User: What surface of the target does this nanobody cover? The target is a thioredoxin domain-containing protein.

Target sequence: MIELLFFTGKTCGVCKALKPKLLEAVQGNFPKVNIRVVDVEEEVEFTGQSMVFTLPVVIIKVDGREMARFARSFAVYEVLDKLKRLGGK

Starting nanobody: EVQLVESGGGVVQPGGSLRLSCAASGFTLGSAVLYWYRQAAGIERELIASILVEGIELYVDSVKGRFTISRDNSENTMYLQMNSLRAEDTGLYYCAAFRRISLRRLKEYWGQGTLVTVSS

Folding the sequences together gives this model.
Amino acid sequence: MIELLFFTGKTCGVCKALKPKLLEAVQGNFPKVNIRVVDVEEEVEFTGQSMVFTLPVVIIKVDGREMARFARSFAVYEVLDKLKRLGGK
Amino acid sequence: EVQLVESGGGVVQPGGSLRLSCAASGFTLGSAVLYWYRQAAGIERELIASILVEGIELYVDSVKGRFTISRDNSENTMYLQMNSLRAEDTGLYYCAAFRRISLRRLKEYWGQGTLVTVSS
């Protein structure tokens, strides 16, 4: 089971611009990947436990294990390429 | 050598205020995520507040509206302003700074703690 965690915040302009592009691309190319949007202001403890230091962050987990992490400055295609390599469907 | 040194703890009455300081040496605080944790006797250390690298302040529900975390990059110091203190805020308060070295490698630095006692 592949899960994509997208860490975002209410005051993060880059997050707001990225979110629709990322979600559309991941859902369109990998419809079976589970996507969880994490608002860091509402999930402070989980954000800390996940070692999220900046925004935005994408974490890809396979069977609960973190396999990739993208932070602050990354392209949507890098996330898609990693999902493909991890066997995303 | 990297060091974080907390100060400002003490004994205060319920409803009172304290300001904790966390002075950093050996690195620049502005490049790290910053945390305040507290630990009451017999309990695991709990996260209470953080500042992300870009300055977003996060608070757990038990301290929202009472505590304010802040950073002064010119003094290389982090602060925790604690207002409306309650008996349950009693504990050892730790500052921490986490820096990411690479996507999968990080360094974590911890202070030794400063004691806050809220009692009449």

Model: It covers a target loop running from Met51 to Leu55 and a patch formed by Val40, Glu41 and Val44. All three of the nanobody's CDR loops meet at target Phe53, with target Arg69 and Arg72 nearby. Numbering is sequential along each chain and follows no antibody scheme. All structures and outcomes here are computed, not measured.

User: After the R100Y change in the binder, does binding go down?

Model: Yes, predicted binding goes down. In CDR3, Arg100 hydrogen-bonds to the backbone of target Met51 and lies against target Phe53 and Arg69, despite sharing the latter's charge. Tyrosine keeps only the Phe53 contact, so the lost interactions probably outweigh any relief from repulsion.

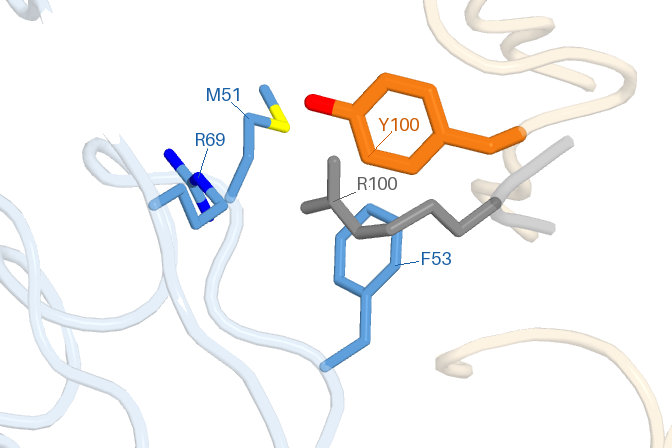
R100Y beside target Met51, Phe53 and Arg69, with the old side chain gray, the new one orange and target residues blue. Only one of the repeated predictions is pictured each time, with dashes for its possible hydrogen bonds; the discussion ignores those that don't recur across predictions.

User: Would a candidate with V33A, E54D and R100E be preferred over the starting design?

Model: No, the starting design is predicted to bind better. In CDR2, Asp54 keeps the hydrogen bonds to target Thr54 and Leu55 but loses the salt bridge to target Arg72, perhaps through shorter reach. Binder Glu100 finds no steady partner. In CDR1, Ala33 still meets target Phe53, now joined by Tyr35.

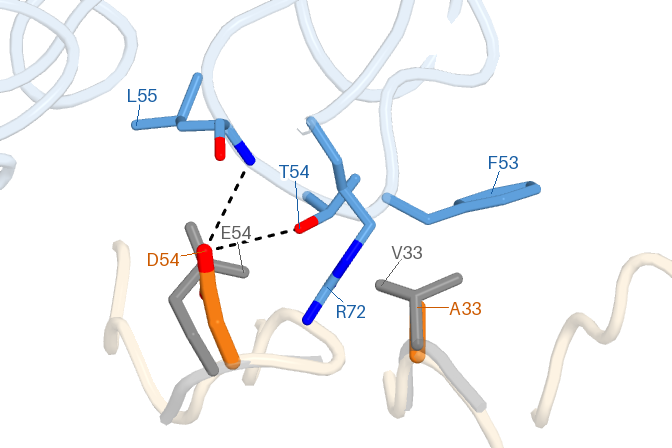
E54D and V33A with target Phe53, Thr54, Leu55 and Arg72.

User: Do V33I, V53F, L58W and R104I weaken binding?

Model: Yes, greatly in the prediction, and no reliable pose emerges. Originally, binder Val33 and Val53 touch target Phe53, Leu58 covers the target's Val44 patch, and Arg104 bonds to the backbone of target Met67. The first three grow bulkier, so crowding is plausible, but no single change can be blamed.

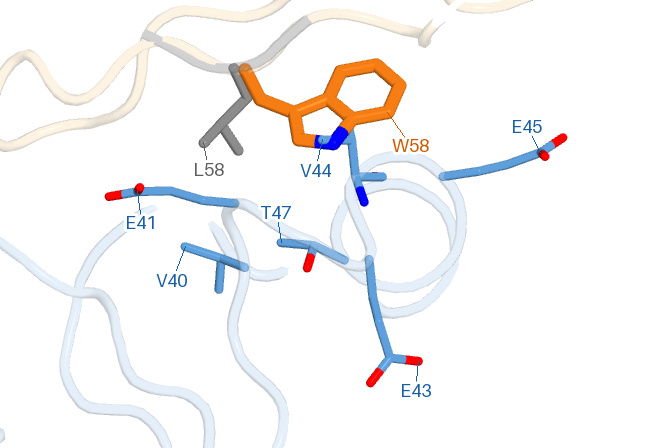
L58W laid onto the earlier design's pose, near target Val40, Glu41 and Val44.

User: After L52T alone, does binding drop?

Model: Yes, predicted binding drops sharply. Leu52 in CDR2 rests against target Phe53 and Leu55, and with threonine the binder cannot be placed confidently. A shorter, more polar side chain probably fails to fill this hydrophobic spot.

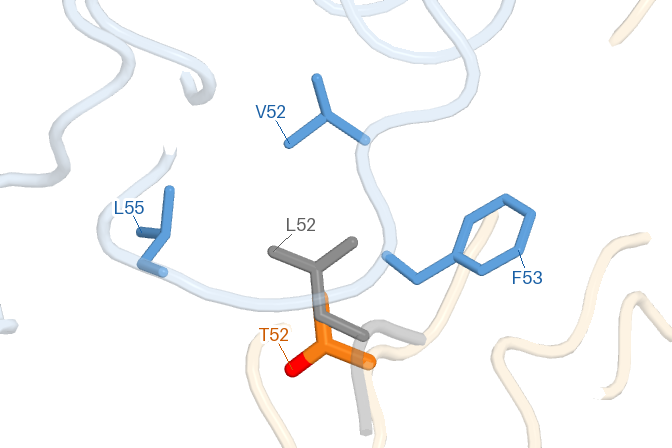
L52T with target Val52, Phe53 and Leu55.

User: Would I56L be preferred for engaging the target?

Model: Yes, it is predicted to bind better, and it becomes the working design. Ile56 in CDR2 grazes target Thr11 and Leu55, while leucine also brushes target Val40 and Glu41. Its different branching may fit this edge better, though such light contacts are a thin explanation. Binder Arg100 also stops packing against target Arg69.

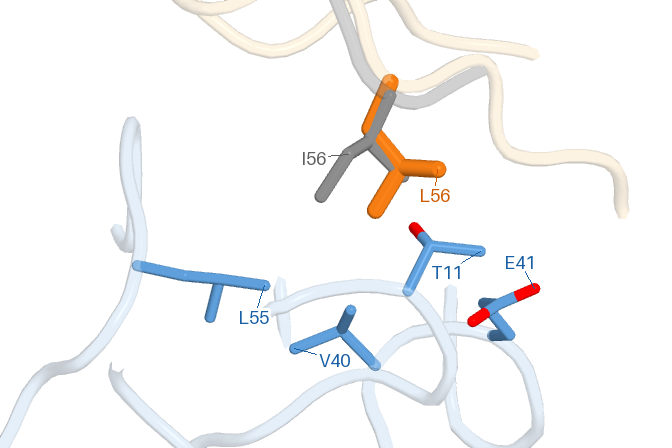
I56L with target Thr11, Val40, Glu41 and Leu55.

User: Do L56N, R100I and L106M weaken binding?

Model: Yes, modelled binding is far weaker, with no dependable pose. The candidate makes binder position 56 polar, removes the arginine that bonds to target Met51, and alters CDR3's Leu106, which sits against target Phe53. Any of these could contribute.

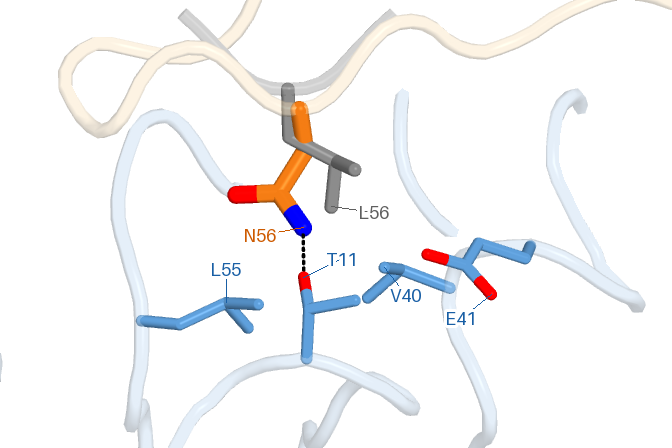
L56N with target Thr11, Val40, Glu41 and Leu55.

User: After V33Y, R104K and L106M, does binding go down?

Model: Yes, it is predicted to fall a long way, and the pose is uncertain. Binder Arg104 has no steady contact in the working design, whereas Val33 and Leu106 both touch target Phe53. Disturbed packing around that ring is therefore the likelier cause.

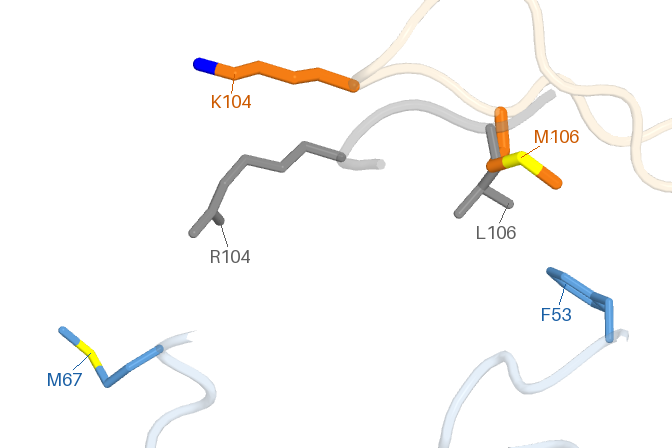
L106M and R104K with target Phe53 and Met67.

User: Would Y35N, L52R, L56F and L103V be preferred over the working design?

Model: No, the working design is expected to bind far better, and this candidate has no trustworthy placement. Binder Tyr35, Leu56 and Leu103 only skim the target, but Leu52 nestles against target Phe53 and Leu55. Burying a charge there is probably costly, although that change is not isolated.

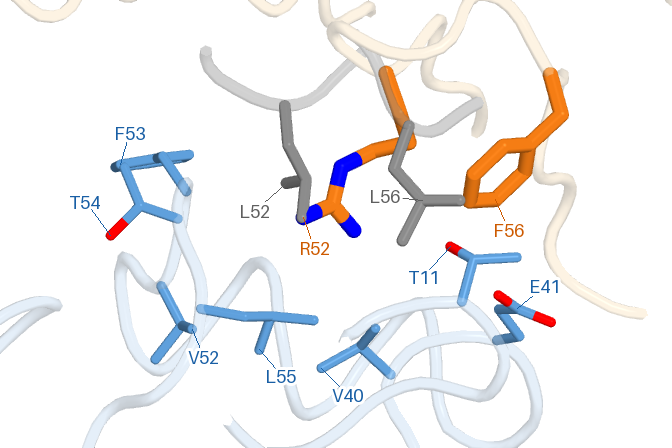
L52R and L56F with target residues including Val40, Glu41, Phe53 and Leu55.

User: Do V33L, L56I, F98M and R99Q weaken binding?

Model: Yes, severely in the prediction, leaving no clear pose. Binder Val33 and Phe98 press on target Phe53, Phe98 also meets target Met51, and binder Arg99 just reaches Phe53. Reshaping that cluster while undoing the gain at position 56 may be too disruptive.

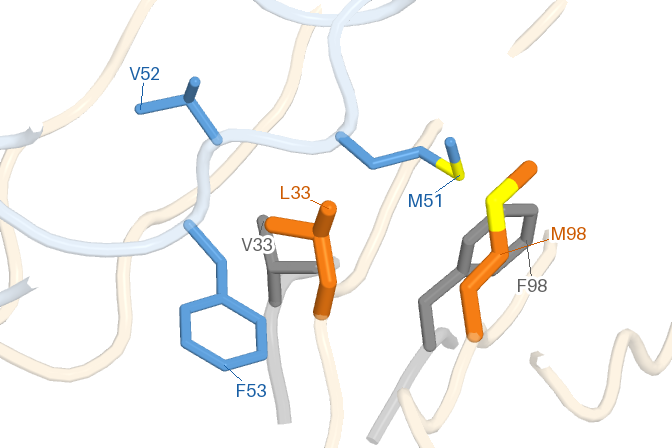
F98M and V33L with target Met51, Val52 and Phe53.

User: After V33A, E54Q and R104G, does binding decline?

Model: No, predicted binding goes up instead, and all three enter the working design. Binder Ala33 still touches target Phe53. Gln54 loses the hydrogen bond to target Thr54 but still lies against it and bonds to the backbone of target Leu55. Binder position 104 has no steady contact before or after. Elsewhere, binder Val53 gains packing with target Thr54, and Arg100 with target Arg69, suggesting that the loops settle differently. No single change earns the credit.

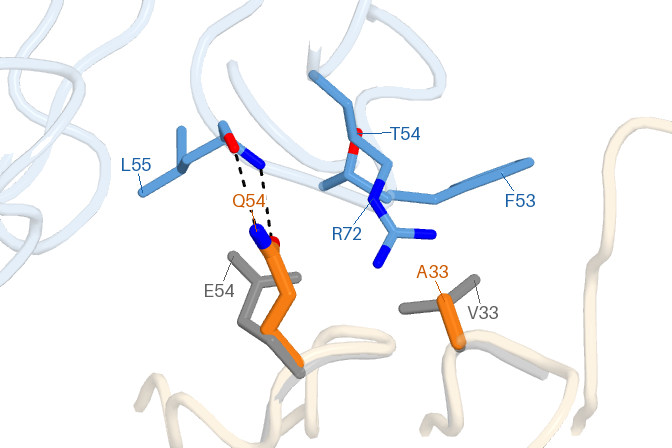
E54Q and V33A with target Phe53, Thr54, Leu55 and Arg72.

User: Would R100E on its own be preferred now?

Model: No, the working design is predicted to bind far better. Binder Arg100 bonds to the backbone of target Met51 and leans on target Phe53 and Arg69, whereas glutamate merely grazes target Arg72. Binder Leu106 also loses Met51. New contacts from binder Tyr35 to Phe53 and from Gln54 to target Thr54 apparently cannot compensate.

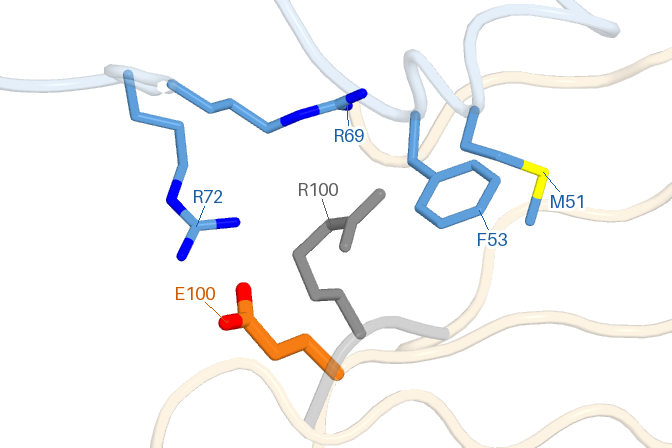
R100E with target Met51, Phe53, Arg69 and Arg72.

User: Do T28G, F98L and L103P weaken binding?

Model: Yes, they are predicted to. Binder position 28 makes no steady contact either way, and Leu98 retains target Met51 and Phe53. However, binder Pro103 loses a light touch on target Arg69, Arg100 loses its bond to Met51, and Val53 stops packing against target Thr54. Proline may reshape CDR3, but the effects cannot be separated.

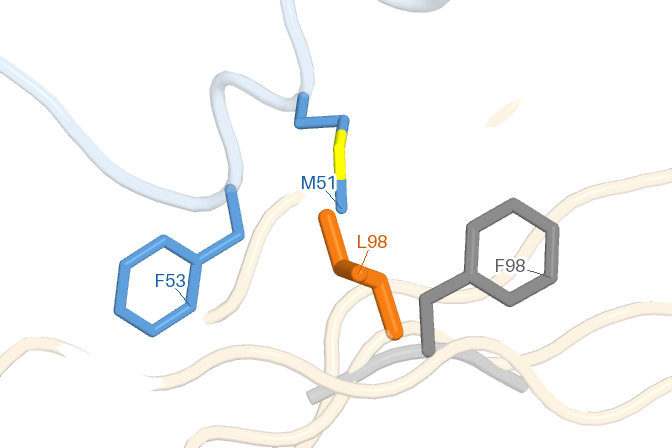
F98L with target Met51 and Phe53.

User: After A33R, Y35V, L52F and L58V, does binding go down?

Model: Yes, computed binding falls steeply, without a credible pose. Binder Ala33 and Leu52 sit against target Phe53, which Tyr35 brushes, and Leu58 covers the target's Val44 patch. The candidate may overfill the first site while underfilling the second.

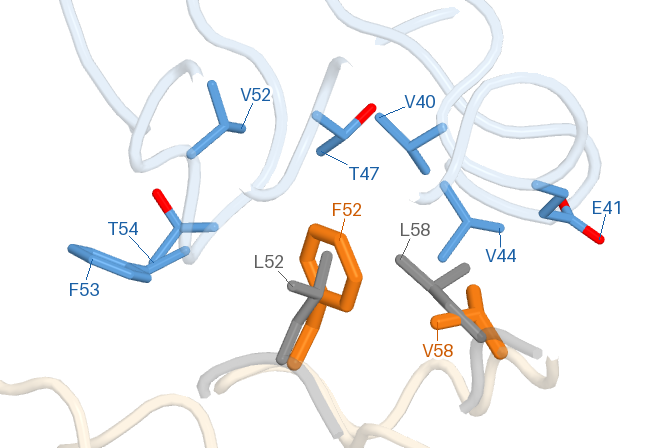
L52F and L58V with target residues including Val40, Glu41, Val44 and Phe53.

User: Would Q54T, F98L, R100E and E108L be preferred over the working design?

Model: Yes, this candidate is predicted to bind better, and all four changes carry forward. Binder Glu100 gives up arginine's contacts with target Met51 and Arg69, but stays against target Phe53 and forms a salt bridge with target Arg72. Binder Leu98 keeps Met51 and Phe53. The binder's new Thr54 only brushes target Thr54 and Leu55, losing the backbone hydrogen bond, and binder Val53 no longer packs against target Thr54. Binder Leu108 loses a faint contact with Met51.

Since R100E alone does far worse on the same design, the accompanying changes matter. They may give glutamate room to reach Arg72, or remove repulsion from binder Glu108.

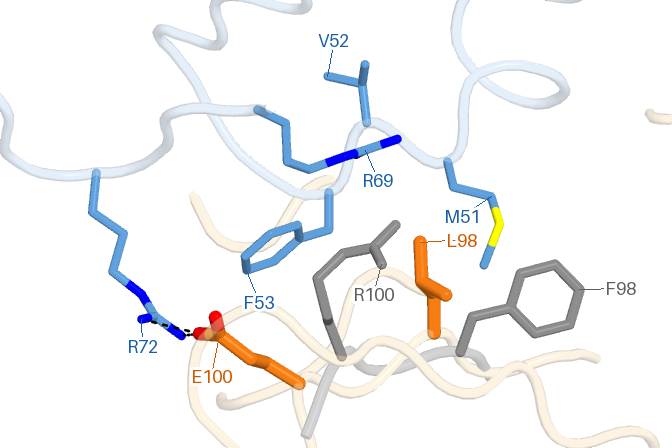
R100E and F98L with target Met51, Val52, Phe53, Arg69 and Arg72.

User: Do L29F, S31D, T54E and E100R weaken binding?

Model: Yes, predicted binding weakens. Binder Glu54 hydrogen-bonds to target Thr54 and Leu55 and takes over the salt bridge with target Arg72. Binder Arg100, though, has no steady contact, where glutamate engages both Phe53 and Arg72 on the target. That loss may outweigh the gain. CDR1 positions 29 and 31 have no steady partners either way.

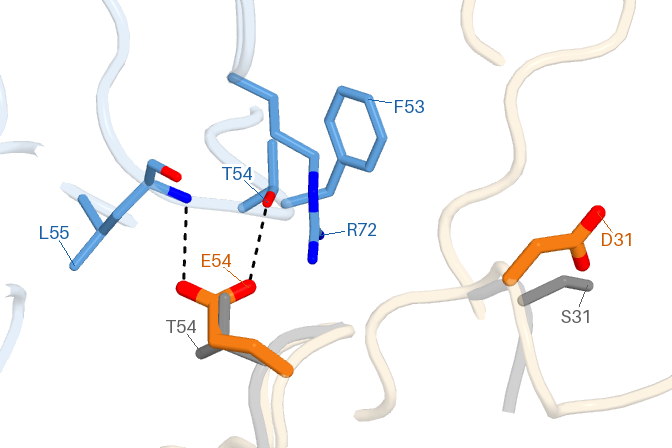
T54E and S31D with target Phe53, Thr54, Leu55 and Arg72.

User: After Y35F, does binding go down?

Model: No, predicted binding stays about level, and the working design keeps tyrosine. Binder Tyr35 only skims target Val52, and phenylalanine makes no steady contact, so the hydroxyl seems to contribute little.

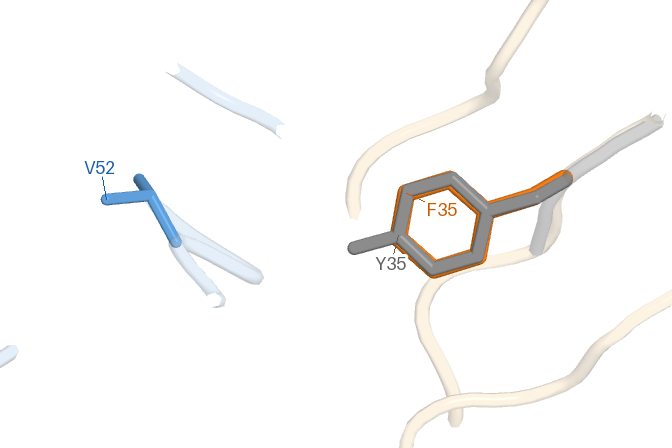
Y35F with target Val52.

User: Which design is best overall?

Model: It is the one carrying V33A, E54T, I56L, F98L, R100E, R104G and E108L. It is predicted to bind far better than the start, with moderate confidence in the modelled interface.

Final sequence: EVQLVESGGGVVQPGGSLRLSCAASGFTLGSAALYWYRQAAGIERELIASILVTGLELYVDSVKGRFTISRDNSENTMYLQMNSLRAEDTGLYYCAALREISLGRLKLYWGQGTLVTVSS

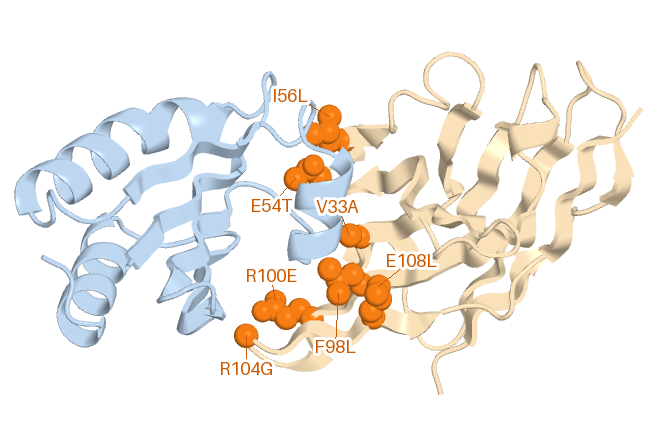
The whole final complex, with the target pale blue, the binder pale orange and side chains that differ from the start as orange spheres.

User: What does this target want from a binder?

Model: The predictions favor a mostly hydrophobic enclosure for target Phe53, built from binder Ala33, Leu52, Val53, Leu98 and Leu106. Val53 adds a backbone-to-backbone hydrogen bond with Phe53, and Leu98 and Leu106 also cover target Met51. The target's Val40, Glu41 and Val44 patch takes aliphatic side chains, namely binder Leu56 and Leu58 with framework Leu47 and Val60. Leucine is favored over isoleucine at 56.

Charge depends on context. Glutamate at binder position 100 is favored only in the combination where it pairs with target Arg72, and there position 54 can do without hydrogen bonds to the target.

The predictions argue against threonine in place of binder Leu52, and against swapping Arg100 for tyrosine or glutamate on its own. Residues larger than valine at 33, bulkier ones at 52 or 53, and replacements for Leu58 also look risky, though that evidence comes only from combined changes.